# Nanobody swaps against an MmcQ/YjbR family DNA-binding protein

The target is an MmcQ/YjbR family DNA-binding protein from Candidatus Saccharibacteria bacterium.

Target sequence: MTRQEIDKFLMNLPGVWLDYPFEEGVAVYRFGEPDGKMIAIVQDNSKPLKVSLRCDPLLAKNLRQKFETVLPGENLDKKRWNTVLCSGQLSKDEVFDLARHSYQLALDG

Starting nanobody, numbered sequentially along the chain: QVQLVESGGGSVQAGGSLRLSCVASGDTPSIKSAGWFRQAPGKEREGVAALYVSFGLTYYADSVKGRFTVSLDNAKNTVYLQMNSLKPEDTALYYCAAGRVLPGRIFDPSKYRYWGQGTQVTVSA

In silico complex, binder last:
Amino acid sequence: MTRQEIDKFLMNLPGVWLDYPFEEGVAVYRFGEPDGKMIAIVQDNSKPLKVSLRCDPLLAKNLRQKFETVLPGENLDKKRWNTVLCSGQLSKDEVFDLARHSYQLALDG
Amino acid sequence: QVQLVESGGGSVQAGGSLRLSCVASGDTPSIKSAGWFRQAPGKEREGVAALYVSFGLTYYADSVKGRFTVSLDNAKNTVYLQMNSLKPEDTALYYCAAGRVLPGRIFDPSKYRYWGQGTQVTVSA
Repeated sequence: MTRQEIDKFLMNLPGVWLDYPFEEGVAVYRFGEPDGKMIAIVQDNSKPLKVSLRCDPLLAKNLRQKFETVLPGENLDKKRWNTVLCSGQLSKDEVFDLARHSYQLALDG
Repeated sequence: QVQLVESGGGSVQAGGSLRLSCVASGDTPSIKSAGWFRQAPGKEREGVAALYVSFGLTYYADSVKGRFTVSLDNAKNTVYLQMNSLKPEDTALYYCAAGRVLPGRIFDPSKYRYWGQGTQVTVSA
């Protein structure tokens, strides 16, 4: 998975906008008003690409138990966030499913 | 709408095997979870085995772990239950269920929207 592929996917989600609130190379994707909920954090310069996504707590735990490339969210609520190493263990479609899941959680509130 | 059709039930002696199939039709892309429930006469419906469609996550009741295997063939929209080392206490009507159920509720029958009509499994001593 490439940085451009995840960007294109996230930016096609209704109401999602891109923010760089920290250092360059750490993109924060938000849903909603200027104080919008974070749905994804992407580190441009990591190899493999790191994508942090909000996740249902039990699903997050199950994914971490099964996949070595699914880690607790870096500098985030570890119960509600995973950091995915996009090295190919999860397919492109699986990463997109997790991104959609994160978006749906933000819609729900 | 999603329709679920079970097959593969029957009678077998204890120690035998059966393979149940559940074919889904209709709006199958909306399904995120599928599984097998069973109900013996006079008992409540209970979860047996289930999967969260993405990521290959599977779940089993303690009473069937190591004996039963749930699997999915996406190309055929079919969920299987391979039942090995069957025991008389496995005798029940087996139902396929599908919905958008998260792992924490995977064995809660009230959370599944779609249900098959059931297929009987009878295990004699």

All structures here are computed, so read every binding effect as a prediction rather than a measurement.

## Y59H+R105N

Against the target, mutant Y59H+R105N shows a predicted gain in affinity over the starting nanobody. In CDR2, Y59 rests against target N62 and hydrogen bonds to it, whereas H59 leans on target L58. Position 105, in CDR3, makes no lasting contact as either residue.

Elsewhere, binder K32 gains a salt bridge to target D97 and binder L57 reaches target L63, while binder G56, L102 and P103 lose contacts. The benefit may come from this rearrangement, and neither swap can be credited alone. The mutant becomes the template, meaning the best design so far and the base for further swaps.

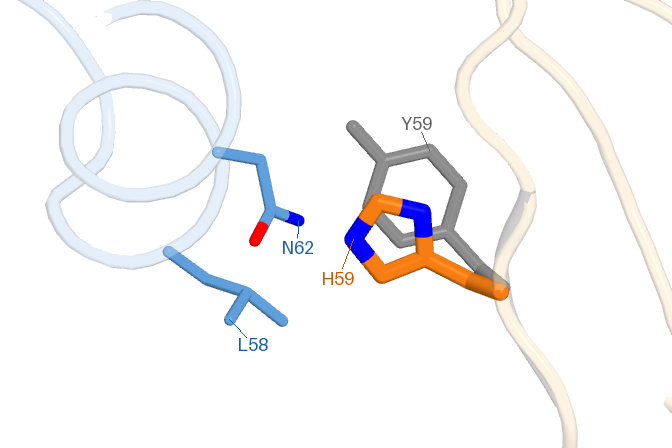
Y59H beside target L58 and N62, with the old binder laid onto the new pose, the old side chain gray, the new one orange and target residues blue. Each close-up shows one of several predicted models, with close polar atoms joined by dashes; the text counts only contacts that most of the models share.

## S54T+G104L

The predicted effect of S54T+G104L on binding is strongly negative. In the template, S54 in CDR2 hydrogen bonds to target D97, and G104 in CDR3 grazes target D56, H101 and L105. The mutant has no reliable placement on the target. Threonine's extra methyl could disturb the hydrogen bond, or leucine could reshape CDR3, but the two can't be separated. The template stays.

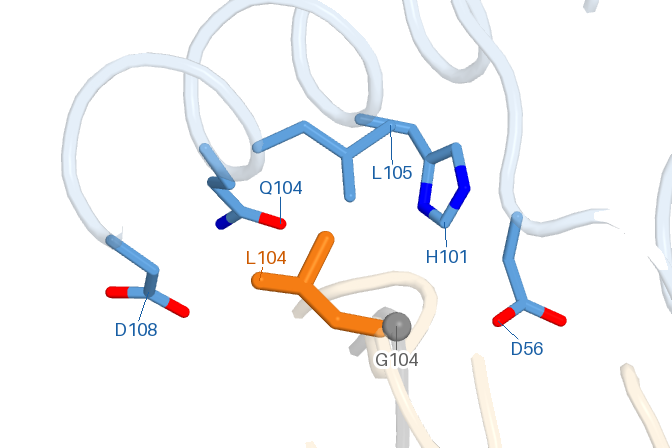
G104L with target D56, H101, Q104, L105 and D108.

## Y52P

In the model, Y52P seems to diminish affinity sharply. Y52 in CDR2 lies against target L59, and with proline there the binding arrangement becomes uncertain. Proline removes both the aromatic ring and a backbone NH while restricting the backbone, so it may distort CDR2 as well as cost a hydrophobic contact. Y52 is kept.

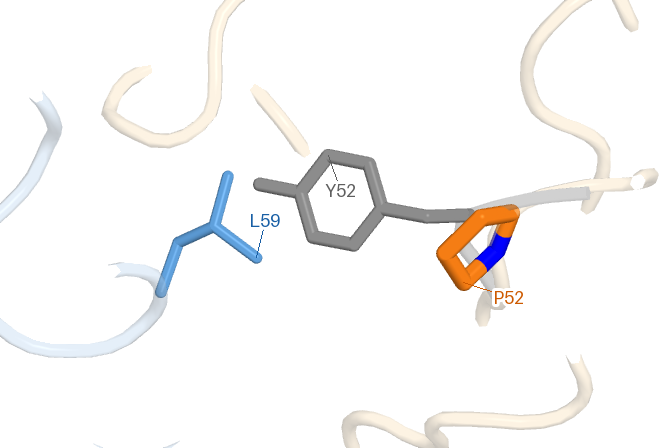
Y52P near target L59, with the mutant laid onto the template's pose.

## F55R+V101G

For the binder carrying F55R+V101G, predicted association is heavily disfavored relative to the template. F55 in CDR2 nestles among target L63, F67, L90, E94 and L98, whereas V101 in CDR3 only brushes target R100 and Q104. No trustworthy complex emerges for the mutant. Putting a charge into a mostly hydrophobic pocket is the likelier problem, although glycine could also loosen CDR3. Both swaps are dropped.

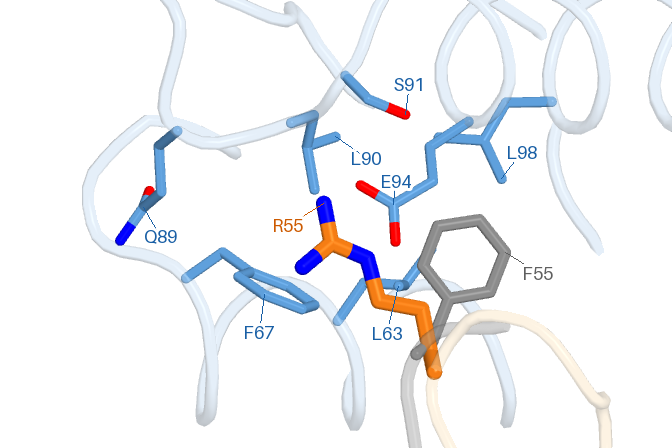
F55R laid onto the template's pose, among target L63, F67, Q89, L90, S91, E94 and L98.

## S54N+L57W

S54N+L57W is predicted to be very unfavorable for binding. It replaces the serine that bonds to target D97 and the CDR2 leucine that covers target N62 and L63. Both new side chains are larger and may crowd the interface, but the mutant's position is too uncertain to show which matters. The template is unchanged.

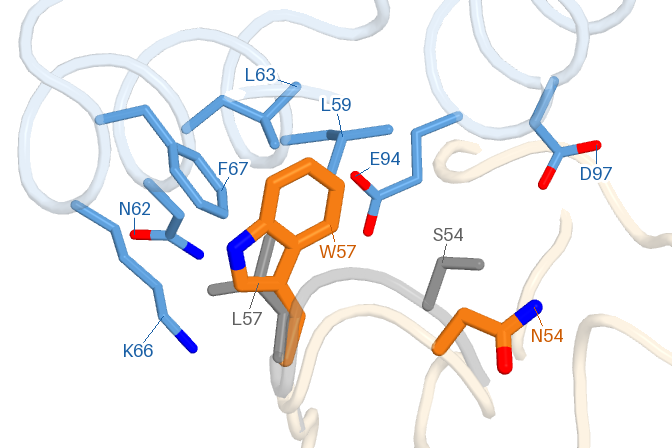
L57W and S54N laid onto the template's pose, with target L59, N62, L63, K66, F67, E94 and D97.

## Y52I+G104F

Mutant Y52I+G104F, modeled against the target, shows essentially no change in affinity. Binder F104 now spreads across target H101, Q104, L105 and D108, so this position can take a large residue. Binder G56 and L57 also pick up target K66. However, I52 hardly reaches target L59, and binder S54 loses its bond to target D97. The gains and losses plausibly cancel, and neither swap is carried forward.

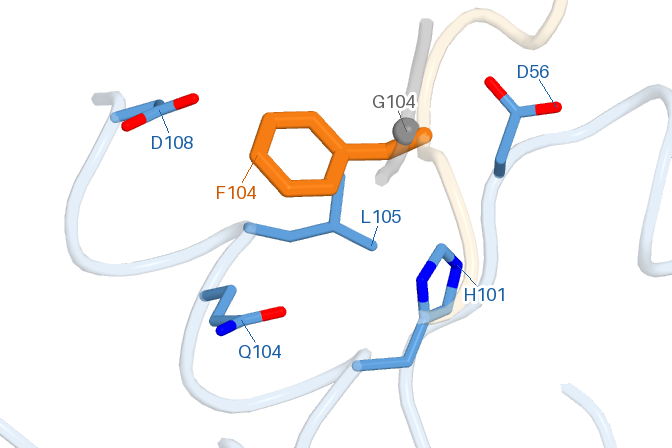
G104F with target D56, H101, Q104, L105 and D108.

## V101Y

The computed effect of V101Y on binding is positive. Valine only skims target R100 and Q104, while the longer tyrosine settles against Q104. No other contact changes, which suggests that the ring helps by reaching a helix surface that valine leaves mostly uncovered. Y101 joins the template.

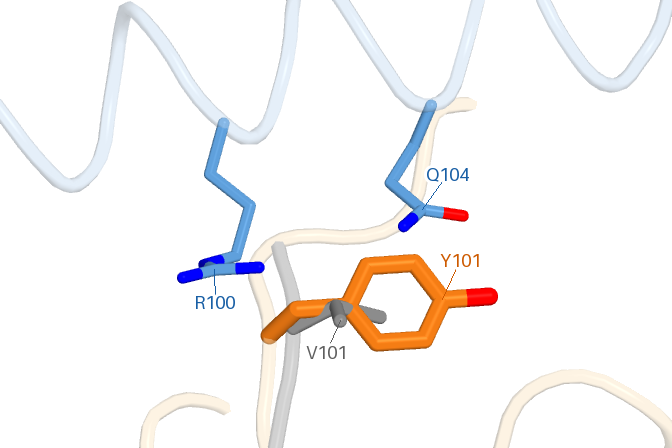
V101Y beside target R100 and Q104.

## H59Y+P103V

H59Y+P103V seems to enhance predicted affinity. In the current template, H59 touches target L58 and hydrogen bonds to target N62. Tyrosine keeps both interactions and adds packing against N62. In CDR3, position 103 just grazes target H101 as either residue.

Binder Y101 also gains contact with target R100, and binder N105 forms a backbone hydrogen bond with target D56. Removing proline may let CDR3 settle closer, though the restored tyrosine could matter as much. Both swaps enter the template.

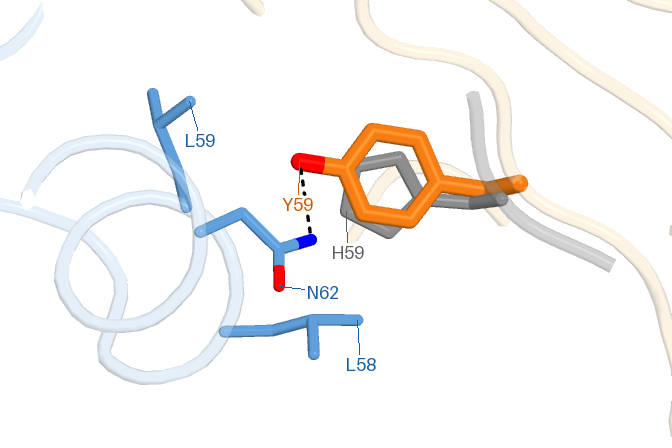
H59Y with target L58, L59 and N62.

## Y59W+Y101H

With Y59W+Y101H, modeled association is strongly disfavored relative to the template. Binder W59 covers target L58, L59 and N62 but lacks tyrosine's hydrogen bond to N62. Binder H101 still meets target R100 and Q104, while the bond from binder N105 to target D56 disappears. The extra packing apparently fails to make up for the lost polar contacts, and the template stands.

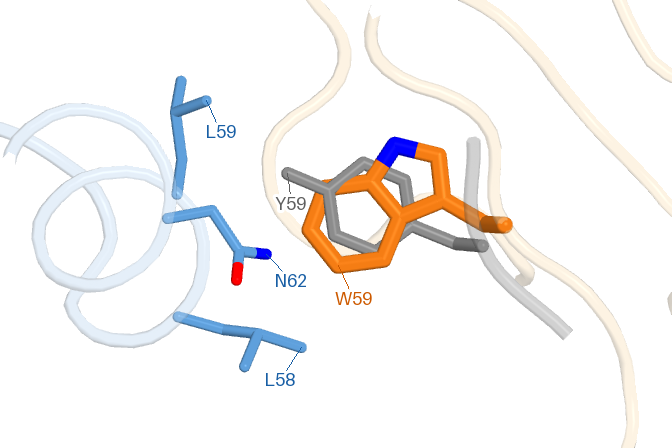
Y59W with target L58, L59 and N62.

## L57N+V103Y

L57N+V103Y is computed to be highly unfavorable for binding. Local contacts explain little, since N57 still meets target N62 and Y103 remains at the fringe of target H101. The losses are elsewhere: binder S54 and N105 give up their hydrogen bonds to target D97 and D56, and binder Y59 no longer packs against target N62. Either swap might shift how the loops sit, and neither is kept.

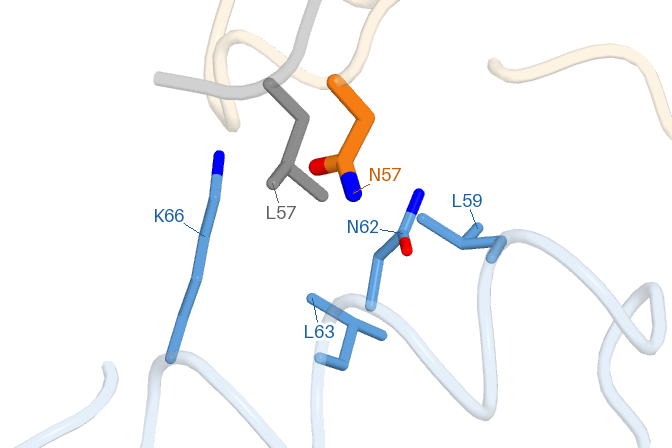
L57N with target L59, N62, L63 and K66.

## Y52V+S54V

Mutant Y52V+S54V shows a large loss in predicted affinity for the target. V52 scarcely reaches target L59, and V54 has no hydroxyl to offer target D97. In CDR3, Y101 loses target Q104 and N105 loses target D56. The CDR2 losses resemble those of Y52I+G104F, and may cost more here because there is no new ring at 104 to offset them. The template stays.

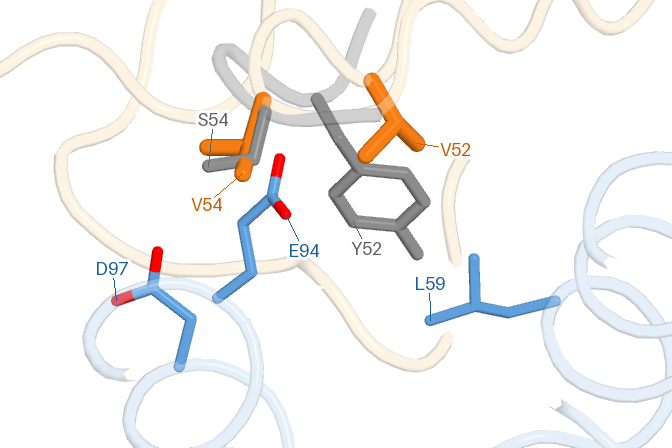
S54V and Y52V with target L59, E94 and D97.

## G56D+R100S

The effect of G56D+R100S on binding is predicted to be positive. G56 in CDR2 has only a glancing contact with target K66, whereas aspartate makes both a salt bridge and a backbone hydrogen bond with it. Binder position 100, in CDR3, has no stable contact before or after. The new charge pair is the natural explanation, but removing the arginine may contribute too. Both swaps go into the template.

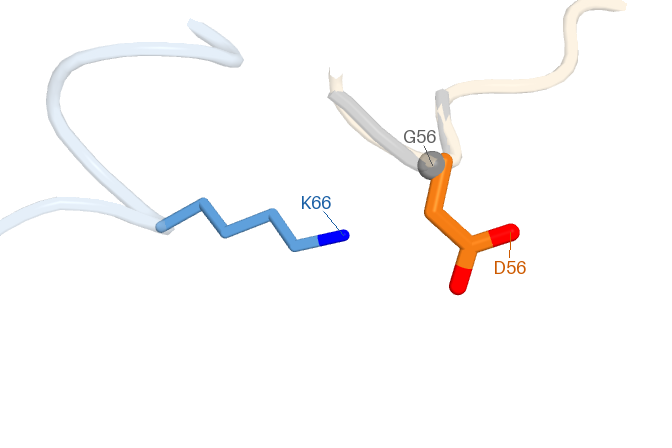
G56D beside target K66.

## F55W+Y101M

F55W+Y101M seems to diminish modeled affinity. W55 stays in the hydrophobic pocket, reaches target L59 and hydrogen bonds to target E94. It loses phenylalanine's contact with target L90 and the backbone bond to target K66, and neighboring S54 lets go of target D97. Binder M101 retains target R100 and Q104. The larger ring may nudge CDR2 out of place, though methionine could share the blame. Neither swap is adopted.

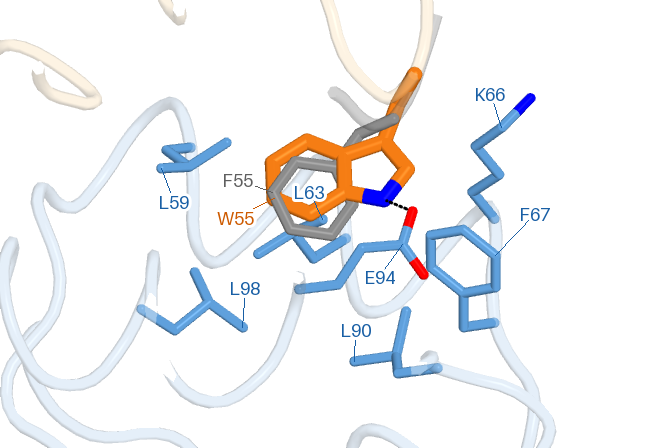
F55W among target L59, L63, K66, F67, L90, E94 and L98.

## D56E

For the binder carrying D56E, predicted association is about on par with the template. Glutamate keeps the negative charge but only brushes target K66, without the salt bridge or backbone bond. The contacts don't explain why this costs so little; perhaps a nearby negative charge is enough. The template keeps aspartate.

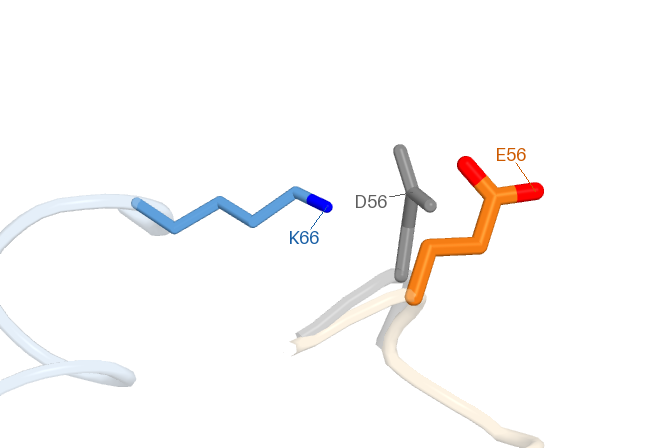
D56E beside target K66.

## F55L+Y101W

F55L+Y101W is expected to be roughly neutral for binding. L55 holds on to target L63, F67 and E94 and the backbone bond to K66, but loses L90 and L98. Binder W101 leaves target R100 and lies across target H101, Q104 and L105. Either both swaps are tolerated, or broader coverage at 101 offsets a less well-filled pocket. The template is retained.

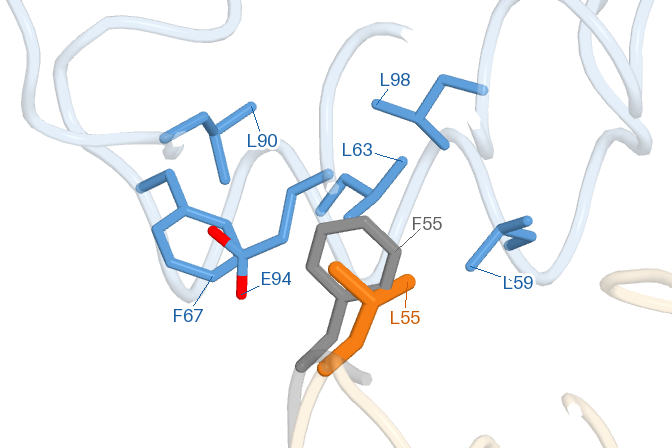
F55L among target L59, L63, F67, L90, E94 and L98.

## S54L

Mutant S54L, modeled against the target, shows a loss in affinity. Leucine presses against target E94 and D97 in place of serine's hydrogen bond to D97, and binder F55 slips away from target L90. This lone swap suggests that the acidic rim of the pocket suits a small hydroxyl better than hydrophobic bulk. S54 stays.

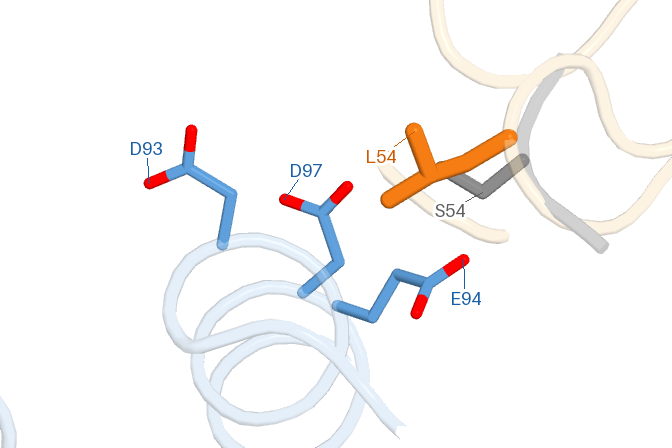
S54L with target D93, E94 and D97.

## The final design and what this target favors

The best design carries G56D+R100S+V101Y+P103V+R105N, with position 59 back at tyrosine. It is predicted to bind far better than the starting nanobody, and its interface is modeled with confidence.

Final sequence: QVQLVESGGGSVQAGGSLRLSCVASGDTPSIKSAGWFRQAPGKEREGVAALYVSFDLTYYADSVKGRFTVSLDNAKNTVYLQMNSLKPEDTALYYCAAGSYLVGNIFDPSKYRYWGQGTQVTVSA

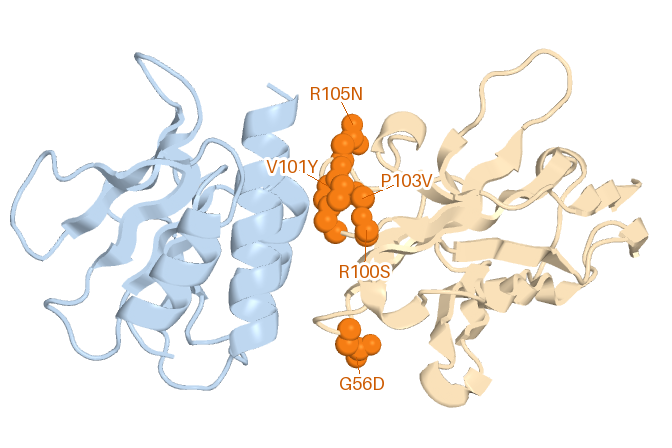
The final complex, with the target pale blue, the binder pale orange and side chains that differ from the start as orange spheres.

The predictions favor a hydrophobic anchor in CDR2 surrounded by polar contacts. Binder F55 fills the pocket lined by target L63, F67, L90 and L98, while binder Y52 and L57 cover target L59 and L63. Around them, the preferred residues are serine at 54 for target D97, an acidic residue at 56 near target K66, and tyrosine at 59 to pack against and hydrogen bond with target N62.

In CDR3, they favor a large aromatic at 101 against target Q104. The final model also has binder L102 against target D97, L98 and H101, a backbone bond from binder N105 to target D56, and salt bridges from binder K32 and K111 to target D97 and D108, although no mutant tests these individually.

The predictions argue against proline at 52 and leucine at 54. With less certainty, because the swaps come in pairs, they also disfavor arginine or tryptophan at 55, asparagine or tryptophan at 57, and tryptophan at 59. Added bulk tends to fare best where it reaches uncovered surface and leaves the existing hydrogen bonds in place.